# Fitting a nanobody to a bacterial acylphosphatase

Acylphosphatase is a small enzyme that hydrolyzes acyl phosphates, and the target here is a bacterial one. The site lies mostly on its beta strands, with a short stretch of loop alongside. The binder is a 121-residue nanobody whose three variable loops are CDR1, CDR2 and CDR3.

Target sequence: MEARAEIIVNGLVQGVGFRYFVYREAQSLGLNGFVKNLYTGEVLTVVEGDKALIEELIKKIKIGPMHASVKNCFVNWQETKNEFDDFNIR

Starting nanobody: EVQLVESGGGLVQPGGSLTLSCAASGFTFSSSIMAWYRQAPGKKRELVAGIAAEGATFYMDSVKGRFTISRDNAKNSVYLQMNSLRAEDTAVYYCARLRSPESLMLGEGHWGQGTLVTVSS

Computed backbone of the complex, before any changes:
């Protein structure tokens, strides 16, 4: 089932390789979208693809890379807009 | 037009409890992110808690474990249950409608007029 998720994490999540971590994991799962830093200190991931694979990505995001400390993870599920054909760091 | 009407504020002793309510209209409530923000005198408005359309929640560390955000899509309402209240929780509390998690973090949404919560002996 195709879906879309908008995912926010906070904590020690910027400056620790988080966006590259998400990029690699999304690529590995065949998911499309983007990841970016928010100026308020969070990392935003917007992703489309198979819902079960997005759920796997969310599990990885909650862990984060070695030096990250994810305090909270907020997920907003939507119907897919089919607007991405690759996954990019923004 | 988006309308958000907060209620339930008042004076409460430290350690007490209060439930805030927000009645919403003028938008598709069931697909919106809803949130509570607060503004203490002389401070910037800050996010307190958010709730996604499907019910996932987010809390600031200062309120986590004490406050519970909830929604009732049939009544177009969002609630904030506040327990173990402290003096530093004194603020005007605003209900908000957001279109995205990014807008939630940036505080870029529609607000109501607010309801005052005073925590004092």
């Amino acid at each position: 089932m195709e879906a879309r998720a908008e995912i926010i994490v906070n904590g020690l999540v910027q400056g620790v390789g988080f966006r590259y971590f998400v990029y690699r994991e999304a690529q590995s799962l065949g998911l499309n979208g983007f990841v970016k830093n928010l100026y308020t200190g969070e990392v935003l991931t917007v992703v489309e693809g198979d819902k079960a694979l997005i759920e796997e990505l969310i599990k990885k995001i909650k862990i984060g890379p070695m030096h990250a400390s994810v305090k909270n993870c907020f997920v907003n599920w939507q119907e897919t807009k089919n607007e991405f054909d690759d996954f990019n760091i923004r | 037009e988006v309308q958000l009407v907060e209620s339930g504020g008042g004076l409460v002793q430290p350690g007490g409890s209060l439930t805030l309510s927000c009645a919403a209209s003028g938008f598709t409530f069931s697909s919106s992110i809803m949130a509570w923000y607060r503004q203490a005198p002389g401070k910037k408005r800050e996010l307190v808690a958010g709730i996604a359309a499907e019910g996932a929640t987010f809390y600031m560390d200062s309120v986590k474990g004490r406050f519970t955000i909830s929604r009732d899509n049939a009544k177009n309402s969002v609630y904030l249950q506040m327990n173990s209240l402290r003096a530093e929780d004194t603020a005007v509390y605003y209900c908000a409608r957001l279109r995205s998690p990014e807008s939630l973090m940036l505080g870029e949404g529609h607000w109501g007029q607010g309801t005052l919560v005073t925590v004092s002996s």

Every structure and binding effect here is predicted by computer rather than measured. Residues are numbered sequentially along each chain, without an antibody numbering scheme. Each step changes the current lead, the best design so far, which is initially the starting nanobody.

## The strand around the target's Phe74

The first step changes the binder's Phe58 to Met. This CDR2 ring lies against the target's Asn10, Asn72 and Phe74. The change is expected to leave affinity about where it is. Methionine keeps only the Phe74 contact, which suggests that the ring's wider reach adds little here. The starting design remains the current lead.

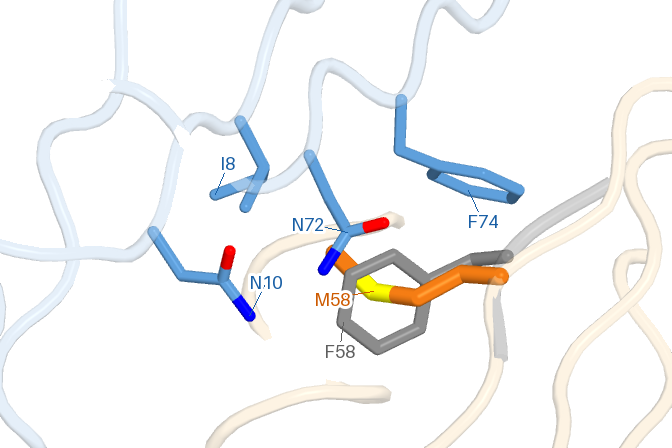
Phe58 to Met near the target's Ile8, Asn10, Asn72 and Phe74, with the old side chain gray, the new one orange and target residues blue. In every panel, a dashed line is a polar contact in that particular model; only those that persist from model to model count as bonds in the text.

Next comes Ala53 to Ile, at a CDR2 position that just grazes the target's Asn76. In predicted binding, this is a setback, and alanine stays. The variant has no reliable modelled pose, so its contacts are unknown. A branched side chain may be hard to accommodate as the loop sits in this design.

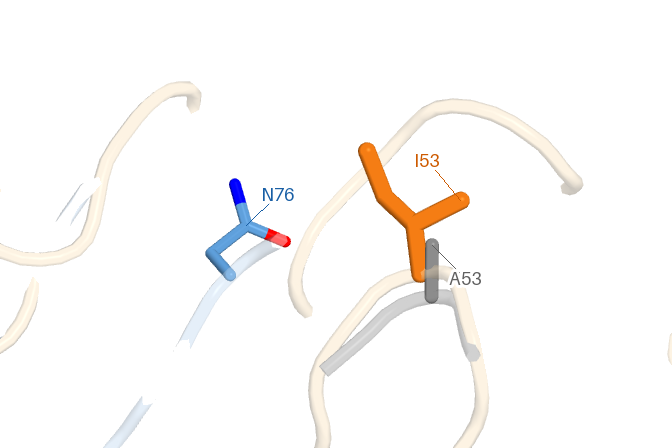
Ala53 to Ile beside the target's Asn76.

In CDR3, the binder's Leu104 rests on the target's Phe74. Once Leu104 is changed to Ile, the binder is predicted to grip far more loosely than the current lead. Its placement becomes uncertain. The two residues are the same size, so shape is the likely issue: isoleucine branches closer to the backbone.

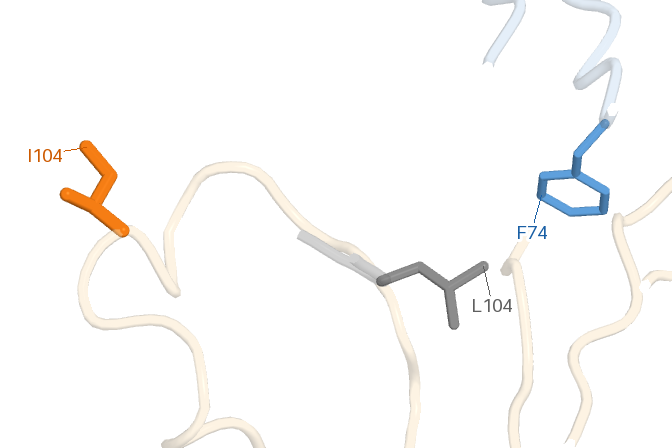
Leu104 to Ile by the target's Phe74, with the variant laid onto the earlier design's pose.

The next step pairs Glu54 to Tyr with Met105 to Tyr. The binder's Glu54 lies against the target's Trp77, while its Met105 meets the target's Ile8, Leu38 and Glu42. In the predictions, this variant looks like a much worse binder than the current lead. No dependable pose emerges. Either rigid ring might fit poorly where a flexible chain sat, but the two effects cannot be separated.

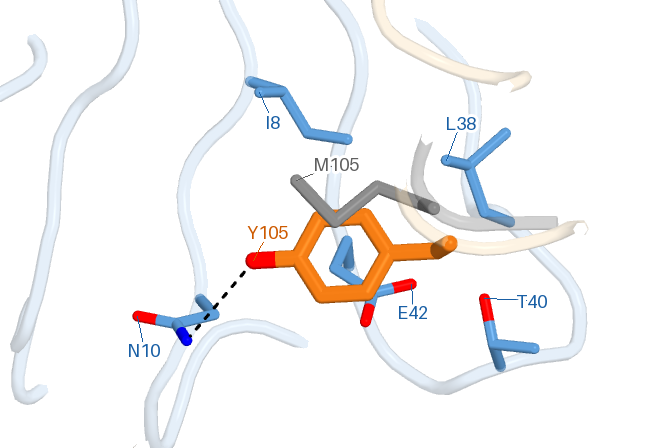
Met105 to Tyr among the target's Ile8, Asn10, Leu38, Thr40 and Glu42.

Back in CDR2, Thr57 makes only glancing contact with the target's Phe74. Changing Thr57 to Trp is expected to lower affinity sharply. The modelled complex is too uncertain to read, though there may simply be no room for so large a ring.

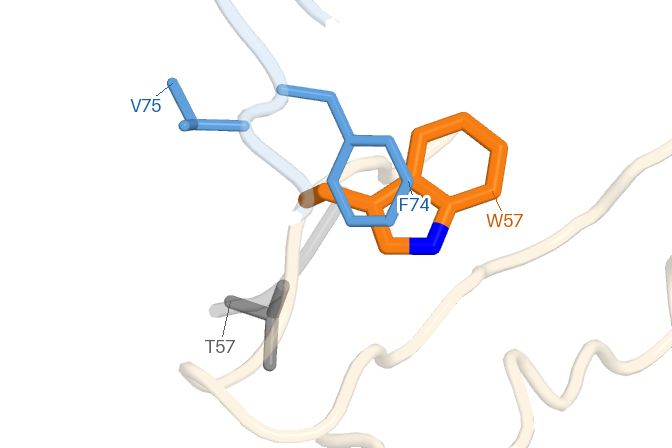
Thr57 to Trp near the target's Phe74 and Val75, overlaid on the earlier design's pose.

Ile33 to Met alters a CDR1 residue that sits against the target's Phe74 and Asn76. For computed binding, this is a large loss relative to the current lead. Methionine's contacts cannot be assigned with confidence. It is also hydrophobic, so isoleucine's shorter, stiffer shape may be what suits this spot.

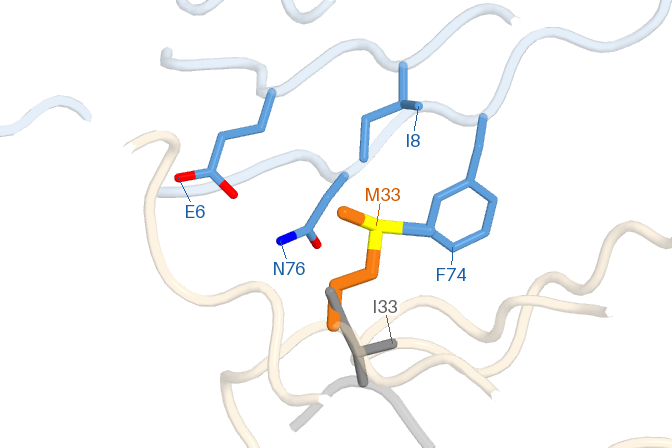
Ile33 to Met with the target's Glu6, Ile8, Phe74 and Asn76.

The binder's Gly50, in CDR2, only brushes the target's Phe74. With Gly50 changed to Val, the modelled grip is far looser than the current lead's. No clear pose is found. Having no side chain, glycine plausibly leaves space for the target's ring that valine would fill.

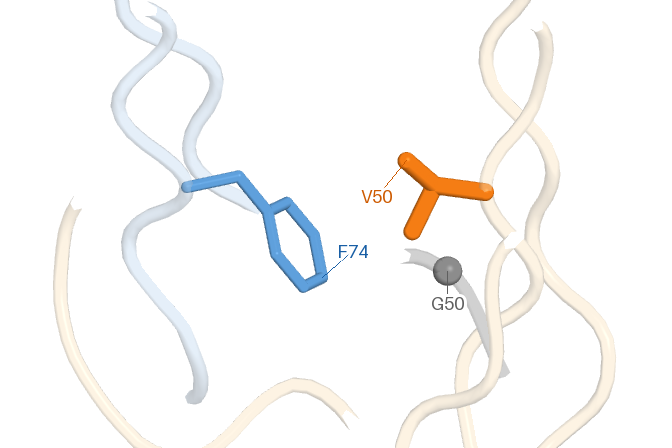
Gly50 to Val next to the target's Phe74.

## CDR3 and the neighboring strands

This step combines Phe58 to Met with Met105 to Leu. The phenylalanine touches the target's Asn10, Asn72 and Phe74, and the original methionine touches its Ile8, Leu38 and Glu42. As modelled, the variant looks like a worse binder than the current lead, and it lacks a trustworthy pose. Since Phe58 to Met alone is about neutral in this design, suspicion falls on the binder's Leu105. That position may favor a slender, unbranched chain.

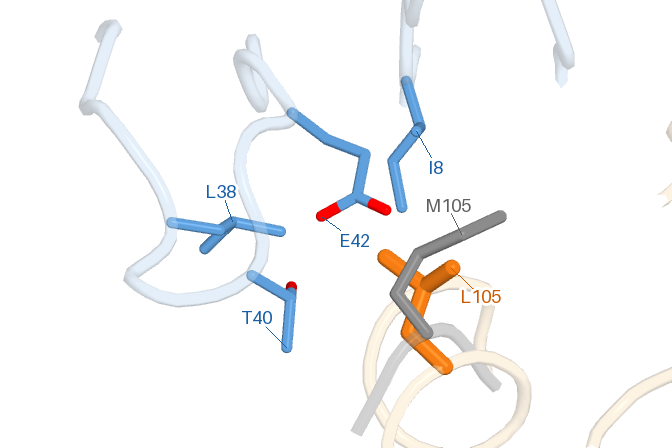
Met105 to Leu near the target's Ile8, Leu38, Thr40 and Glu42.

Ser100 in CDR3 lies just within reach of the target's Glu6. Changing Ser100 to Asp is expected to reduce affinity greatly. There is no reliable structure to inspect, but repulsion between neighboring negative charges is a reasonable guess.

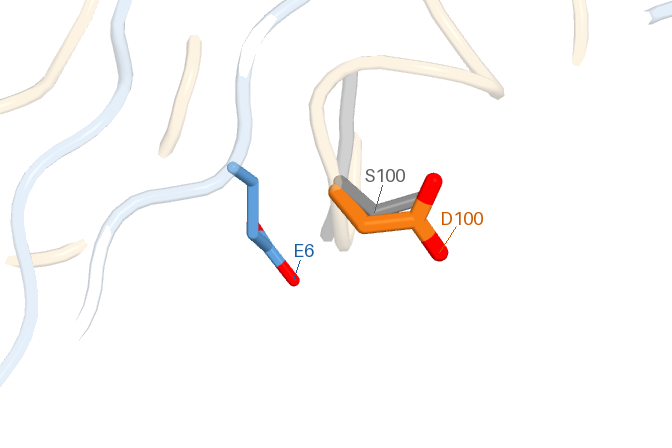
Ser100 to Asp beside the target's Glu6, with the variant placed on the earlier design's pose.

One residue along comes Pro101 to Leu. The binder's proline contacts the target's Glu6, Ile8, Phe74 and Asn76. In predicted binding, this is a large improvement, and the variant becomes the current lead.

Leucine keeps those partners, adds the target's Val75 and makes a backbone hydrogen bond to its Glu6. Unlike proline, leucine has a backbone NH to donate, and its side chain reaches farther, so both bonding and packing may contribute. Other contacts shift too. The binder's Asp61 now packs against the target's Lys71, already its salt bridge partner, while the binder's Ile33 and Phe58 lose touch with the target's Phe74 and Asn10, respectively.

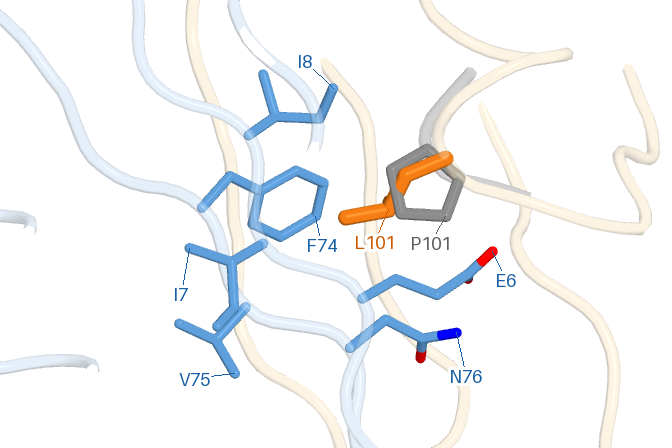
Pro101 to Leu among the target's Glu6, Ile7, Ile8, Phe74, Val75 and Asn76.

Phe58 to Arg is then tried with Glu102 to Asp. The binder's Phe58 now rests only on the target's Phe74. Its Glu102 forms a salt bridge with the target's Lys36 and lies along the target's Leu38 and Leu44. After both changes, the binder is predicted to hold on much more weakly than the current lead, with no settled pose. Aspartate may be too short for the bridge, or arginine may suit the packing site poorly, and this step cannot tell which.

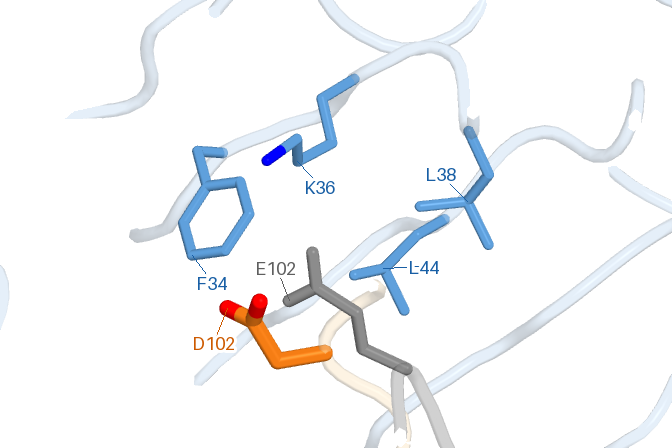
Glu102 to Asp near the target's Phe34, Lys36, Leu38 and Leu44.

Another pair is Ser100 to Glu with Leu101 to Asp. The serine skims the target's Glu6, while the leucine bonds to that residue through its backbone and covers the target's Glu6, Ile8, Phe74, Val75 and Asn76. The variant looks like a far worse binder in the predictions, and its contacts are unresolved. Placing acids beside a target glutamate while removing a hydrophobic side chain is probably costly, in keeping with Ser100 to Asp.

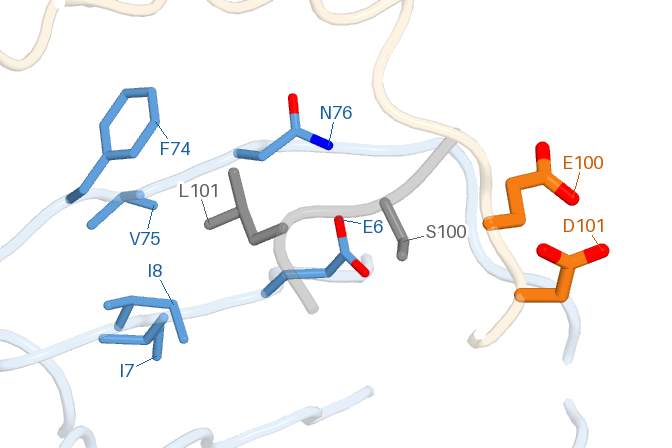
Ser100 to Glu and Leu101 to Asp, overlaid on the earlier design's pose, near target residues including Glu6, Ile8 and Phe74.

## CDR1, CDR2 and the target's Phe74 to Trp77 stretch

Phe58 to Met returns on its own, now in the design carrying Leu101, where the ring's only partner is the target's Phe74. The change is expected to raise affinity, and it joins the current lead.

Methionine keeps the Phe74 contact. The binder's Ala52 gains packing against the target's Asn76, and its Ala56 against the target's Phe74, while its Asp61 gives up the packing on the target's Lys71. A flexible chain may let CDR2 settle closer to the strand. The same change is neutral when the binder has Pro101, so its value appears to depend on the surrounding fit.

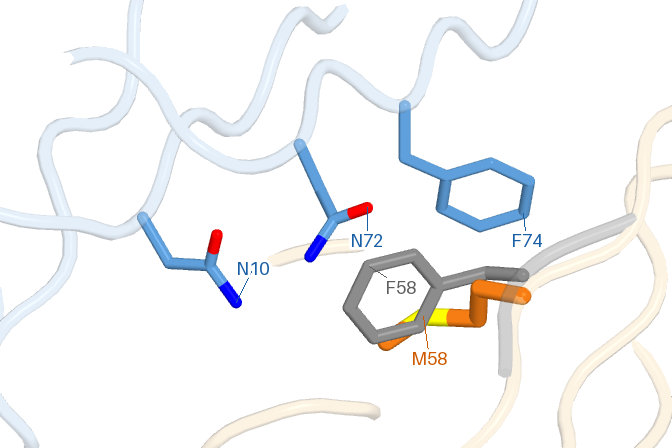
Phe58 to Met with the target's Asn10, Asn72 and Phe74.

Ser32 to Asn changes a CDR1 residue with no consistent target contact. For computed binding, it is neither a gain nor a loss, and serine is kept. Asparagine finds no lasting partner either, which probably explains the indifference.

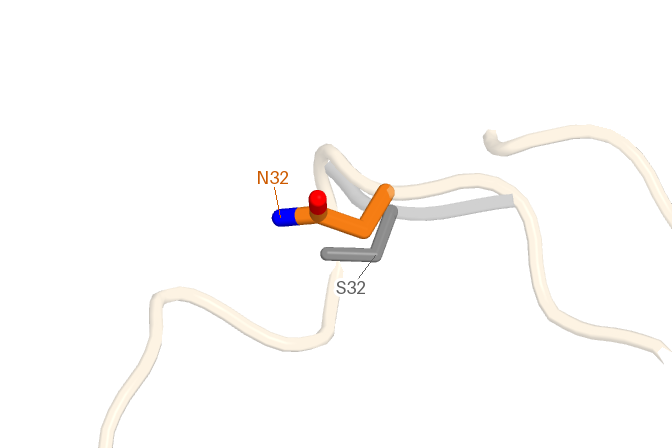
Ser32 to Asn, with no target residue close enough to draw.

Next, Ala53 to Ile is paired with Ser103 to Glu. By now the binder's Ala53 makes a backbone hydrogen bond to the target's Asn76, while its Ser103, in CDR3, has no regular partner on the target. With both changes made, the binder is predicted to grip more tightly, and both pass into the current lead.

Isoleucine preserves the hydrogen bond and adds packing against the target's Asn76, while the new glutamate makes no persistent contact. The added packing is a tempting explanation, but neither change is tested alone in this design. Ala53 to Ile is unfavorable in the starting nanobody, so the difference could reflect a repositioned CDR2, help from the glutamate, or both.

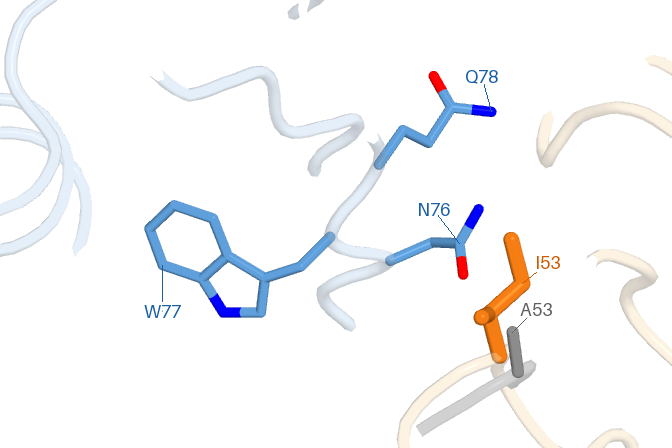
Ala53 to Ile near the target's Asn76, Trp77 and Gln78.

The binder's Glu54 lies against the target's Trp77 and hydrogen bonds to that residue's backbone. The Glu54 to Gly variant looks like a worse binder in the predictions, so glutamate stays. Glycine maintains neither interaction, which likely accounts for the loss, and it may also loosen the loop.

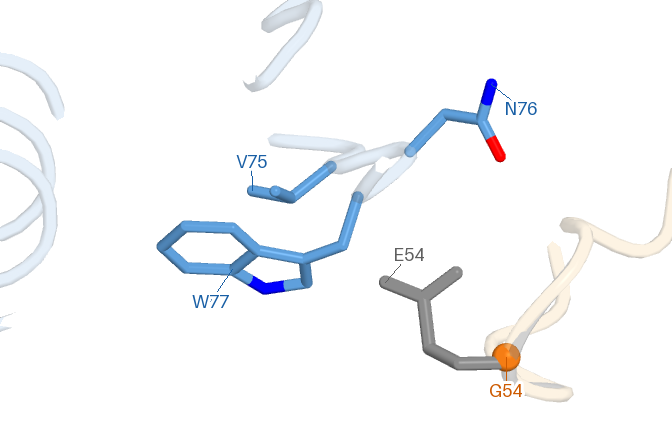
Glu54 to Gly beside the target's Val75, Asn76 and Trp77.

## The center of the interface

Leu101 to Val comes together with Leu104 to Ala. The binder's Leu101 now contacts the target's Glu6, Ile7, Ile8, Phe74 and Asn76, with its backbone bond to Glu6 intact, and its Leu104 leans on the target's Phe74. Once both are changed, the expected grip is far looser than the current lead's. The variant cannot be placed reliably. Shorter side chains probably leave gaps around the target's ring, though the share due to each is unknown.

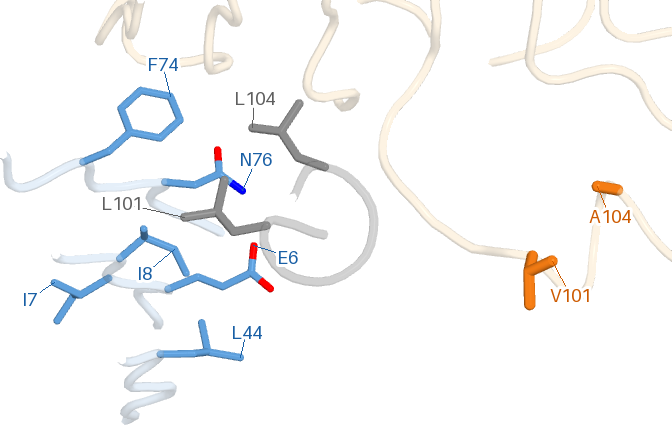
Leu101 to Val and Leu104 to Ala, laid onto the earlier design's pose, near target residues including Glu6, Ile8, Phe74 and Asn76.

Ala52 to Arg replaces a CDR2 residue tucked against the target's Phe74 and Asn76. The change is expected to cut affinity steeply, and alanine is retained. No convincing pose results. A long, charged chain is unlikely to fit where a methyl group sits so close to the target.

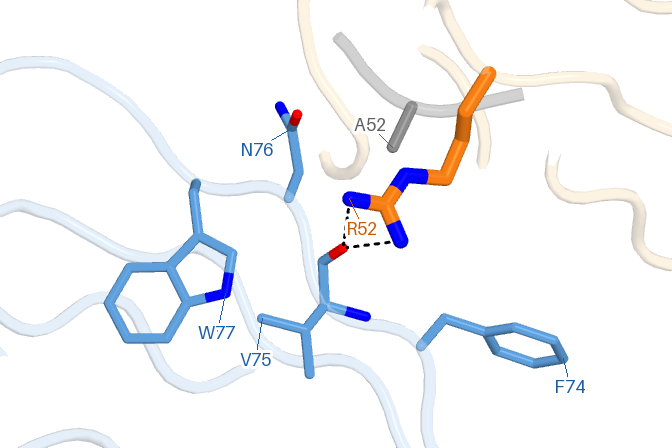
Ala52 to Arg by the target's Phe74, Val75, Asn76 and Trp77.

## The whole interface

The best design overall carries Ala53 to Ile, Phe58 to Met, Pro101 to Leu and Ser103 to Glu. It is predicted to bind far better than the starting nanobody, and its interface is modelled with confidence.

Final nanobody: EVQLVESGGGLVQPGGSLTLSCAASGFTFSSSIMAWYRQAPGKKRELVAGIAIEGATMYMDSVKGRFTISRDNAKNSVYLQMNSLRAEDTAVYYCARLRSLEELMLGEGHWGQGTLVTVSS

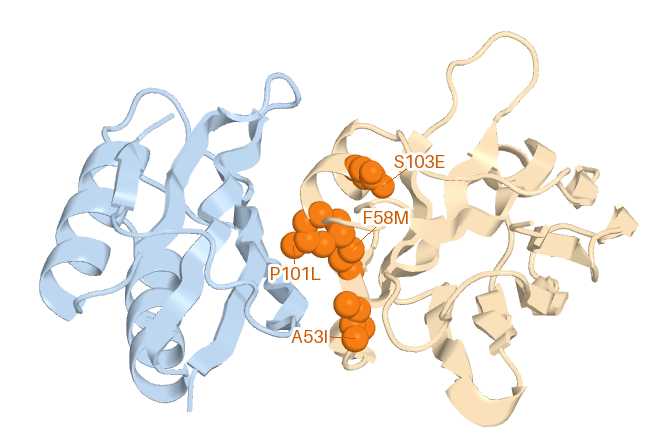
The whole final complex, with the target pale blue, the binder pale orange and side chains that differ from the start as orange spheres.

The predictions favor a binder that surrounds the target's Phe74 with closely fitted nonpolar residues. Leucine at binder position 101 brings the clearest gain, spanning neighboring strands and offering a backbone hydrogen bond to the target's Glu6. Around it, the favored binder residues are leucine at 104, isoleucine at 33 and, once Leu101 is present, methionine at 58. Close to the strand, the binder's small Gly50, Ala52 and Thr57 all fare better than the bulkier replacements tried. Isoleucine at 53 is favored only in the later design, alongside glutamate at 103.

Farther out, the modelled interface uses polar partners. The binder's Glu54 bonds to the backbone of the target's Trp77, and its Glu102, Asp61 and Lys64 pair with the target's Lys36, Lys71 and Asn72, respectively, although only Glu54 is tested alone. The binder's Met105 covers the target's Ile8 and Leu38 and appears best left unbranched, while its untested Leu106 rests on the target's Tyr39.

The predictions argue against acidic side chains near the target's Glu6, added bulk at binder positions 50, 52 and 57, and shortening or reshaping the central leucines. They also favor retrying a change after nearby contacts shift, since the same side chain can fare differently in a new setting.